Recognition of a Stentor phosphatase by a nanobody

A protein surface made mostly of loops poses an awkward chemical problem. Its partner must cover exposed hydrocarbon while replacing the water that it strips from neighbouring charges and backbone groups. The site considered here, on a protein-tyrosine-phosphatase from Stentor coeruleus, mixes leucines and alanines with serines, aspartates and an arginine. The binder is a nanobody of 115 residues.

Target sequence: MEAYSDSFLTSLHRIDNNLYLGGILGASNSNLISRLRITSIVQILSRDALVKKHKNIRYLEINIDDLPSASISRVIPDAVRFIHRELNNGGVVLIHCAAGVSRSGSIAVAYFMAKYNLSYQAALARVRKGRGCVCPNAGFERQLKAIDVMALRNYMNGSILS

Starting nanobody: QVQLVESGGGLVQAGGSLRLSCAASGFTVSDRIIYWYRQAPGKEREWVAAIDNERDVTEYADSVKGRFTISRDNAKNTVYLQMNSLKPEDTAVYYCYVDYGRSYWGQGTQVTVSA

Here is the predicted structure of the unmutated complex.
Amino acid sequence: MEAYSDSFLTSLHRIDNNLYLGGILGASNSNLISRLRITSIVQILSRDALVKKHKNIRYLEINIDDLPSASISRVIPDAVRFIHRELNNGGVVLIHCAAGVSRSGSIAVAYFMAKYNLSYQAALARVRKGRGCVCPNAGFERQLKAIDVMALRNYMNGSILS
Amino acid sequence: QVQLVESGGGLVQAGGSLRLSCAASGFTVSDRIIYWYRQAPGKEREWVAAIDNERDVTEYADSVKGRFTISRDNAKNTVYLQMNSLKPEDTAVYYCYVDYGRSYWGQGTQVTVSA
């Protein structure tokens, strides 16, 4: 039954090896962070959000509203490169926003597009296998569909974006 | 304009009950997860309960499980926190919260539980 009350509200879901996706309630749970051995967090929140920072974790902090007019495309290259580098260095990465649906989901989709050379729809389907509620807002979806995947892959691997 | 207004706080003896209301305007409460937080004097604001925007799925902090119930009345565009078996440690300002593109907080309602 998909109706478990703690499946997406408080859960951190594994979407790839050593890569987790979730919302603020799971991300704020120190016992869960420790149990999953999270070493690095990509945190995508509005400026006014209540934020808990855990000790000894490497943060990439992104302030962006979950609005179609907000530019997720501007932050995607650095976010994807951060995830890639932390994972390649043996880390365990959590991507999170408030609900783990739109902002963090968009970053996860972009990462899959770059890592696996996938279309937006194929990447979204892969991310949803780990966390079914992922749903970029309409503006983020348009921006993700417009990604030059090869340029993003090159940037993720340390090349300069052209 | 998104607004959240809490009400229903007050003074109650330990073991008593209170029902808090969070009246929303500028959005429909069934469209987003609604959270209750609380802040005791000198403490950091802490999460208490949440209600999902679909199917009324609810979650609670361990300290309130079995005593507090969050619910939603869509006709009144209002979320409630029913607080039973109150303890002095439940004394706090209670806030409702929503992320509706950006963060919105109510101004809070004081709950005081006397021994």

All structures and outcomes here are computed, coming from a model that predicts each complex and scores its interface, and none is measured. Residues are numbered sequentially along each chain, without an antibody numbering scheme.

In the starting model, the nanobody's CDR1 and CDR2 loops lie against target Leu9 and Leu25, its framework touches target Leu25 and Leu50, and CDR3 reaches target Asp48, Asp65, Asp66, Ala98 and Arg103. Each variant is built on the baseline, the best design so far, and compared with it.

1. Arg32→Asp reverses the charge of a CDR1 residue that has no steady contact with the target. The variant is superior by the score and becomes the baseline. The aspartate makes no steady contact either, so the interface offers no direct explanation. An effect on overall charge or loop shape is possible.

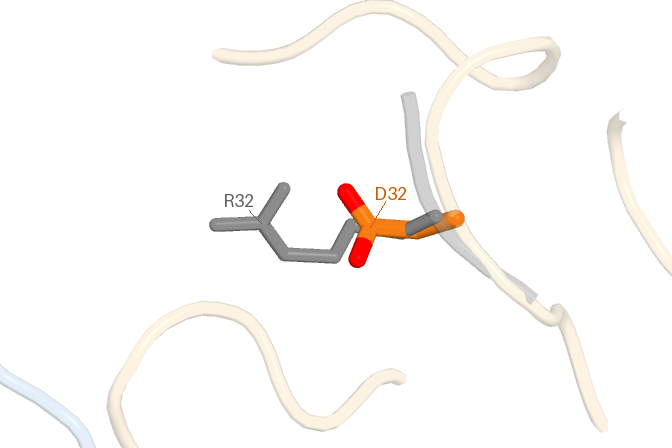
Arg32→Asp, with no target residue near enough to draw; close-ups show the old side chain in gray, the new one in orange and target residues in blue. Dashes in these pictures mark polar contacts in a single prediction; the discussion ignores those that don't recur across predictions.

2. Ala50→Leu enlarges a CDR2 side chain that only grazes target Leu25. By the score the result is far inferior, and the alanine stays. The model finds no reliable placement for the nanobody. Although two leucines are chemically compatible, there may be too little room here for the larger group.

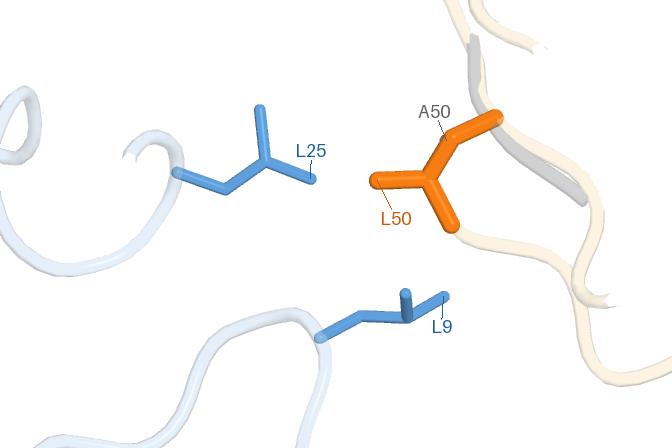
Ala50→Leu overlaid on the baseline's pose, with target Leu9 and Leu25.

3. Gly101→Thr adds a branched side chain in CDR3, where the glycine forms a backbone-to-backbone hydrogen bond with target Asp66. This variant is far inferior and is set aside. No dependable complex emerges. Glycine allows close approach and unusual backbone angles, and the bond may require either.

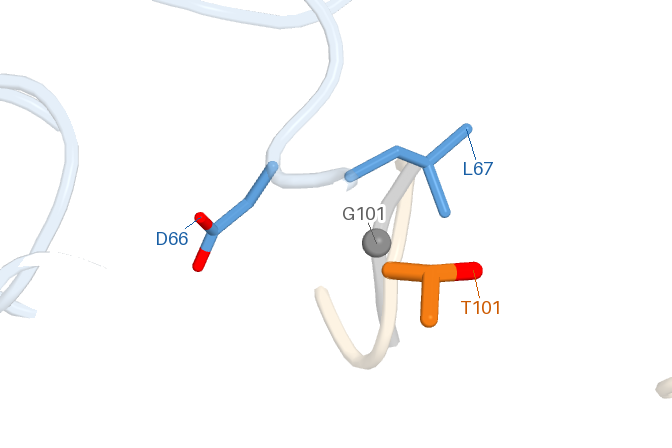
Gly101→Thr beside target Asp66 and Leu67.

4. Ala50→Ser adds a hydroxyl to the nanobody's methyl group at the edge of target Leu25. The score again marks the variant as far inferior, and it is dropped. Its docking is uncertain. Size alone hardly accounts for both serine and leucine, so the position probably needs a group that is both small and nonpolar.

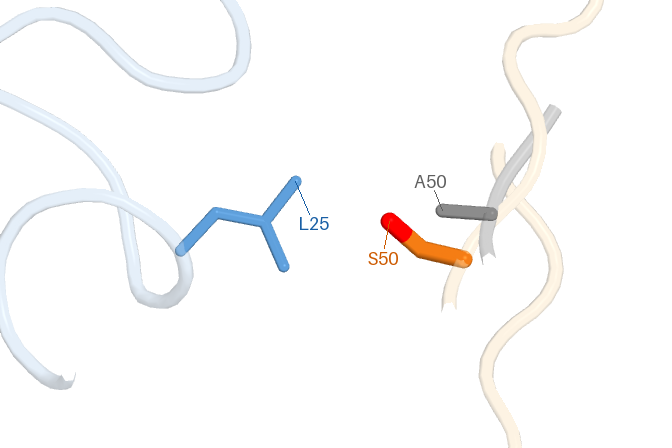
Ala50→Ser beside target Leu25.

5. Asp56→Gly removes a CDR2 carboxylate that makes no lasting target contact. The variant is superior by the score and is carried forward. The glycine also stays clear of the target, but nanobody Tyr35 now packs against target Ile24 in addition to Leu25. A more accommodating CDR2 turn may let the binding face settle differently.

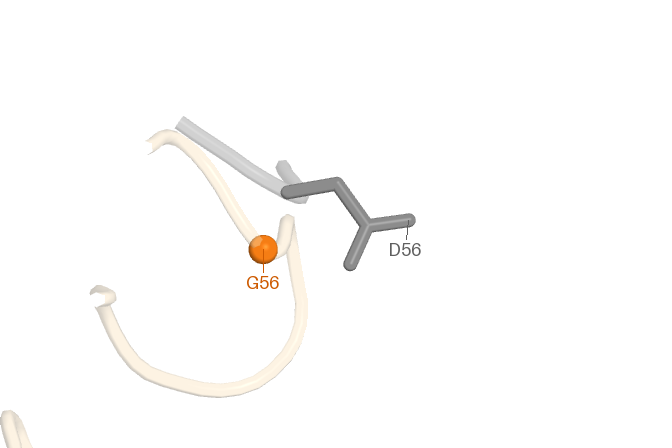
Asp56→Gly, with no target residue close enough to be shown.

6. Asp99→Thr + Arg102→Tyr neutralizes two CDR3 charges. In the baseline, Asp99 rests against target Ala98 and forms a salt bridge with target Arg103, while Arg102 lies against target Asp65 and now forms a salt bridge with it. The pair proves far inferior by the score and is not kept. The model cannot place the nanobody with assurance. Loss of the ion pairs is a likely cause, though this variant cannot apportion it between them.

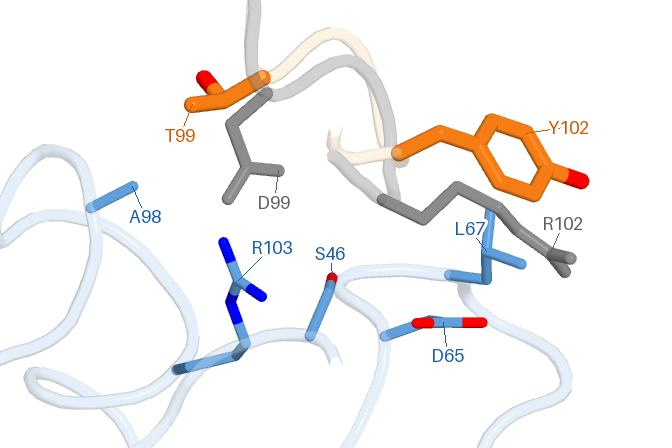
Asp99→Thr + Arg102→Tyr overlaid on the baseline's pose, with target Ser46, Asp65, Leu67, Ala98 and Arg103.

7. Val57→Ile + Tyr100→Val lengthens a CDR2 residue that brushes target Ser7 and Leu9, and shrinks a CDR3 residue with no steady contact. The score rates the combination superior, and both mutations enter the baseline. Ile57 touches the same residues just as lightly, Val100 makes no steady contact, and nanobody Ser103 loses a hydrogen bond to the backbone of target Ala49. These contacts do not explain the gain, and neither mutation can be credited alone.

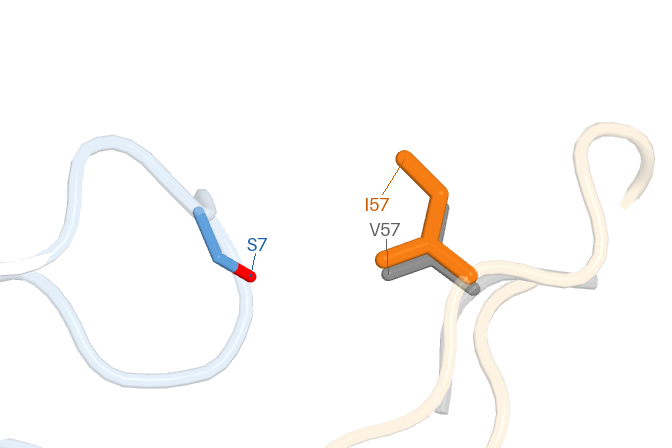
Val57→Ile beside target Ser7.

8. Tyr35→Phe + Gly101→Ala removes the hydroxyl from the CDR1 ring that lies on target Ile24 and Leu25, and adds a methyl where CDR3 bonds to the backbone of target Asp66. The outcome is far inferior, leaving the baseline unchanged. No trustworthy pose is found. Given variant 3, replacing the glycine could be sufficient, so the value of the tyrosine hydroxyl remains unknown.

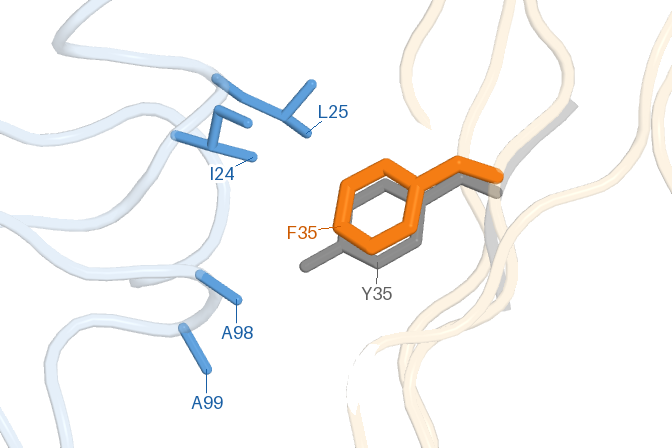
Tyr35→Phe with target Ile24, Leu25, Ala98 and Ala99.

9. Asn53→Ile makes a CDR2 residue hydrophobic at a position without steady target contact. By the score the variant is about equivalent, and the asparagine is retained. Ile53 stays off the target, although nanobody Arg55 now packs against target Phe8, and nanobody Ile57 against both Phe8 and Leu9. Additional contact at the rim need not improve predicted binding.

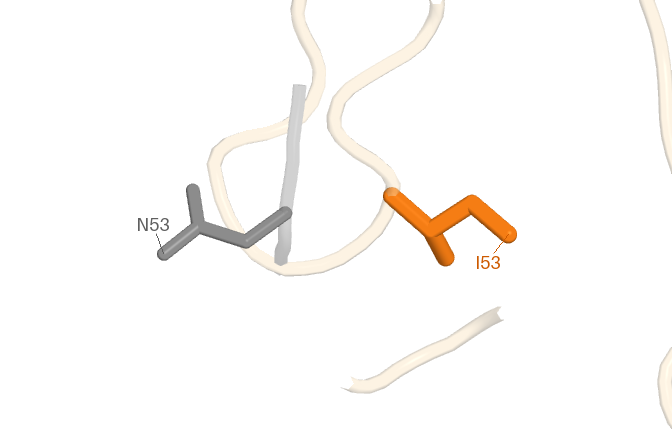
Asn53→Ile, with no target residue within drawing range.

10. Asp99→Val replaces the CDR3 carboxylate that sits against target Ala98 and pairs with target Arg103. The variant is far inferior by the score and is discarded. Valine only skims those two residues, and nanobody Tyr35 loses its contact with target Ile24. A hydrocarbon cannot balance the arginine's charge, which is the probable reason and also fits the threonine in variant 6.

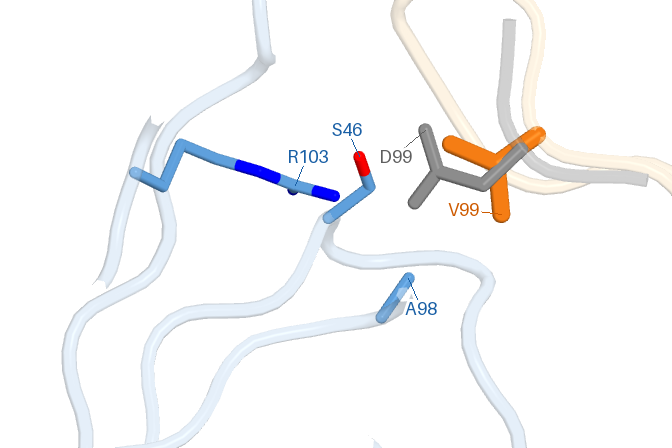
Asp99→Val with target Ser46, Ala98 and Arg103.

11. Tyr35→Arg puts a flexible cation in place of the CDR1 ring covering target Ile24 and Leu25. Here the score is far inferior, so the tyrosine remains. The model settles on no convincing complex. These aliphatic helix residues offer a charge nothing in return for lost water, and probably suit a broad, neutral ring better.

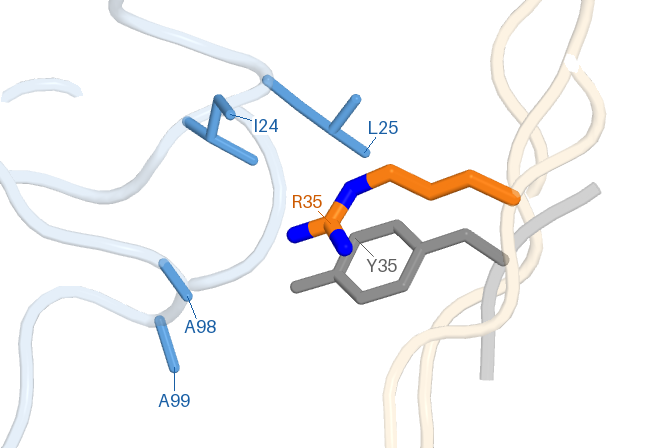
Tyr35→Arg with target Ile24, Leu25, Ala98 and Ala99.

12. Glu59→Pro + Arg102→Leu alters two separate patches. In CDR2, Glu59 hydrogen-bonds to target Ser7 and lies against Ser7, Leu9 and Thr10; in CDR3, Arg102 pairs with target Asp65. Together the mutations are far inferior by the score, and neither is adopted. The nanobody's position becomes unreliable. Neither new side chain can make the old polar interaction, and proline may also distort the strand, but these effects cannot be separated.

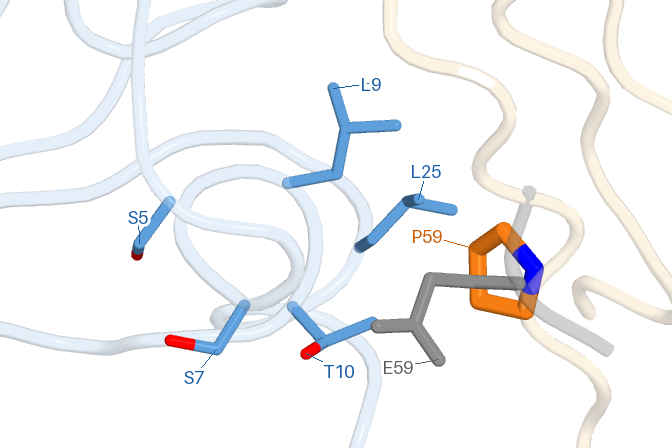
Glu59→Pro with target Ser5, Ser7, Leu9, Thr10 and Leu25.

13. Arg102→Ser substitutes a short, neutral polar group for the CDR3 side chain that packs and forms an ion pair with target Asp65. The score places this variant far below the baseline, which stands. Serine does hydrogen-bond to Asp65, but that appears to be a poor replacement for the arginine's charge and long contact surface. The tyrosine and leucine tried here also lack the charge.

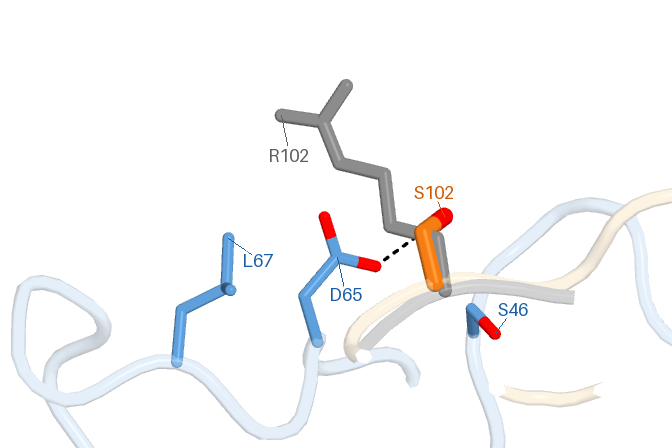
Arg102→Ser with target Ser46, Asp65 and Leu67.

14. Arg55→Gly + Ser103→Glu removes a CDR2 side chain that just reaches target Phe8, and extends a CDR3 residue resting on target Asp48 and Ala49. This variant is far inferior by the score and goes no further. Gly55 has no steady contact. Glu103 packs against target Leu45, Ala49 and Ala98, hydrogen-bonds to the side chain and backbone of target Ser46, and pairs with target Arg103. Meanwhile, nanobody Arg45 leaves target Leu50, and nanobody Trp105 loses its hydrogen bond to the backbone of target Asp48. The glutamate may gain its contacts by displacing the framework, although the glycine could also contribute.

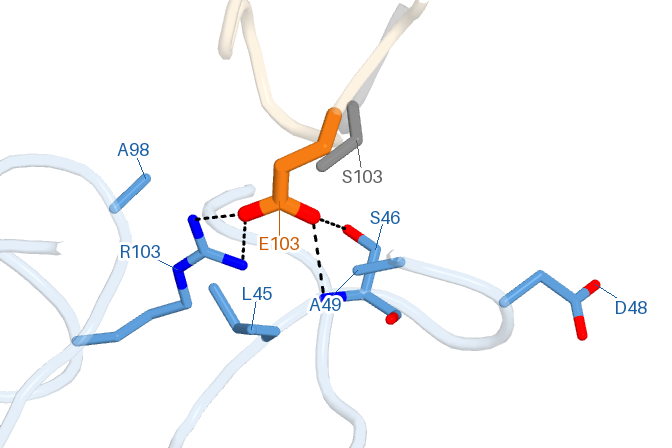
Ser103→Glu with target Leu45, Ser46, Asp48, Ala49, Ala98 and Arg103.

15. Tyr35→Lys + Asp52→Gly replaces the CDR1 ring on target Ile24 and Leu25 and deletes a CDR2 side chain lying against target Leu9. The double mutant scores as far inferior and is rejected. Its binding mode is unresolved. Lysine probably meets the same difficulty as arginine in variant 11, leaving the role of nanobody Asp52 undetermined.

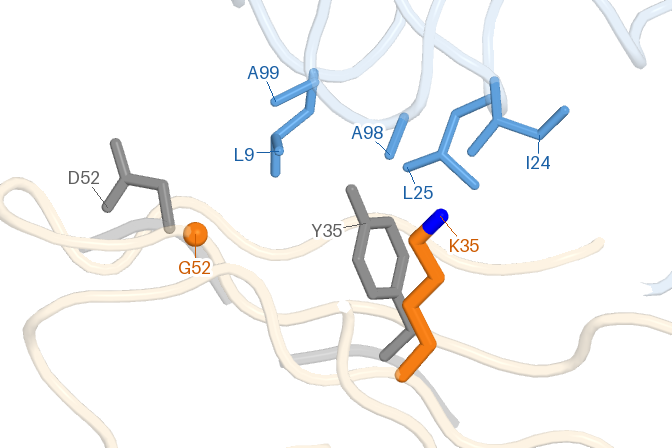
Tyr35→Lys + Asp52→Gly with target Leu9, Ile24, Leu25, Ala98 and Ala99.

16. Tyr97→Val shrinks a residue at the base of CDR3 that has only a glancing contact with target Ala49. By the score it is far inferior, and the ring is kept. The model yields no credible arrangement of the two chains. So slight a contact does not explain this; the tyrosine may instead support CDR3 from within the nanobody.

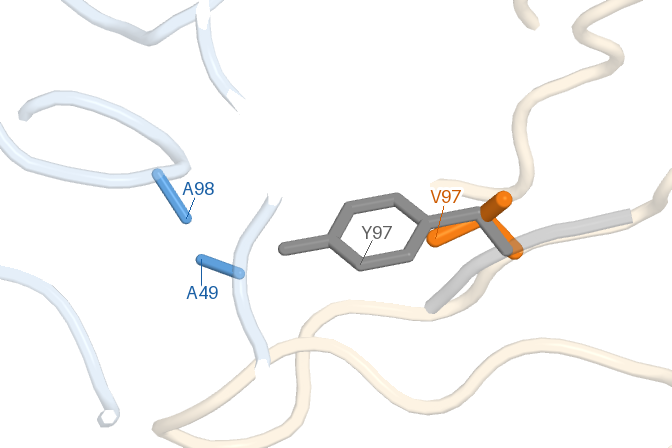
Tyr97→Val overlaid on the baseline's pose, with target Ala49 and Ala98.

17. Val29→Ile + Ser103→Ala enlarges a CDR1 residue with no steady contact and removes the hydroxyl from the CDR3 residue on target Asp48 and Ala49. The score is essentially unchanged, and the baseline is retained. Ile29 remains out of steady contact, while Ala103 packs as the serine did. Unless the two mutations offset each other, the hydroxyl seems dispensable.

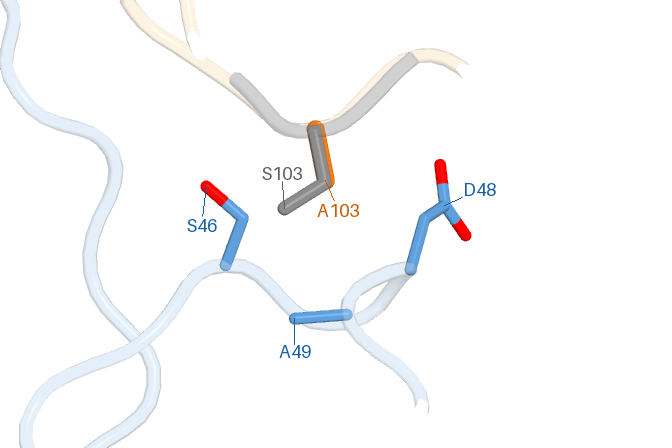
Ser103→Ala with target Ser46, Asp48 and Ala49.

18. Gly101→Lys introduces a positive side chain where the CDR3 backbone hydrogen-bonds to target Asp66. The variant is far inferior by the score and is not taken up. No well-defined complex is predicted, despite the nearby opposite charge. Together with the threonine and alanine variants, this suggests that the position has little tolerance for any side chain.

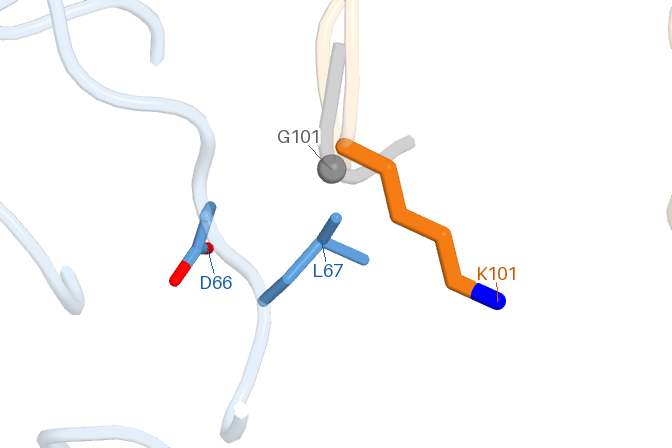
Gly101→Lys beside target Asp66 and Leu67.

The best design is variant 7, which carries Arg32→Asp + Asp56→Gly + Val57→Ile + Tyr100→Val. It is far superior to the starting nanobody by the score, and its interface is predicted with moderate confidence. All four mutations lie at positions with little or no direct target contact.

Final nanobody: QVQLVESGGGLVQAGGSLRLSCAASGFTVSDDIIYWYRQAPGKEREWVAAIDNERGITEYADSVKGRFTISRDNAKNTVYLQMNSLKPEDTAVYYCYVDVGRSYWGQGTQVTVSA

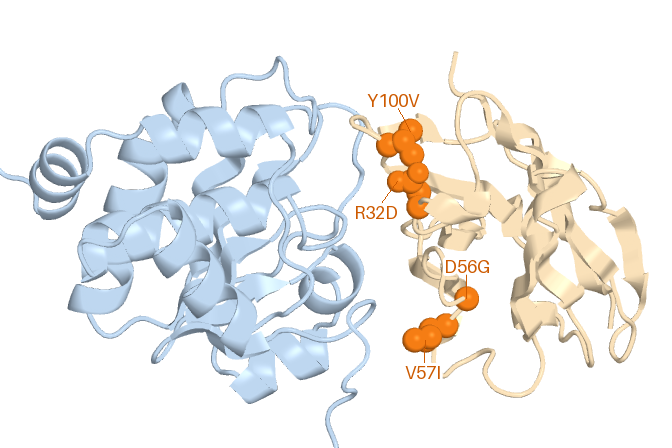
The whole final complex, with the target in pale blue, the nanobody in pale orange and the side chains that differ from the start as orange spheres.

For this target, the predictions favor a CDR3 that matches both charge and backbone shape. Nanobody Asp99 supplies a carboxylate for target Arg103, Arg102 supplies a long cation for target Asp65, and Gly101 brings the main chain up to target Asp66. A small residue at nanobody position 103, serine or probably alanine, fits against target Asp48 and Ala49, and Tyr97 is favored despite its minimal contact.

On the hydrophobic side, the predictions favor the neutral ring of nanobody Tyr35 over target Ile24 and Leu25, with the small, nonpolar Ala50 nearby. The modelled interface also includes nanobody Ile33, Asp52 and Glu59 around target Leu9, Trp47 on target Leu25, and Arg45 and Trp105 on target Leu50, though none of these is tested alone.

The changes to avoid, by these predictions, are neutralizing nanobody position 99 or 102, adding a side chain at 101, placing a positive charge at 35, adding bulk or polarity at 50, and shrinking the ring at 97. Room for improvement in predicted binding appears to lie in the loop residues bordering this core.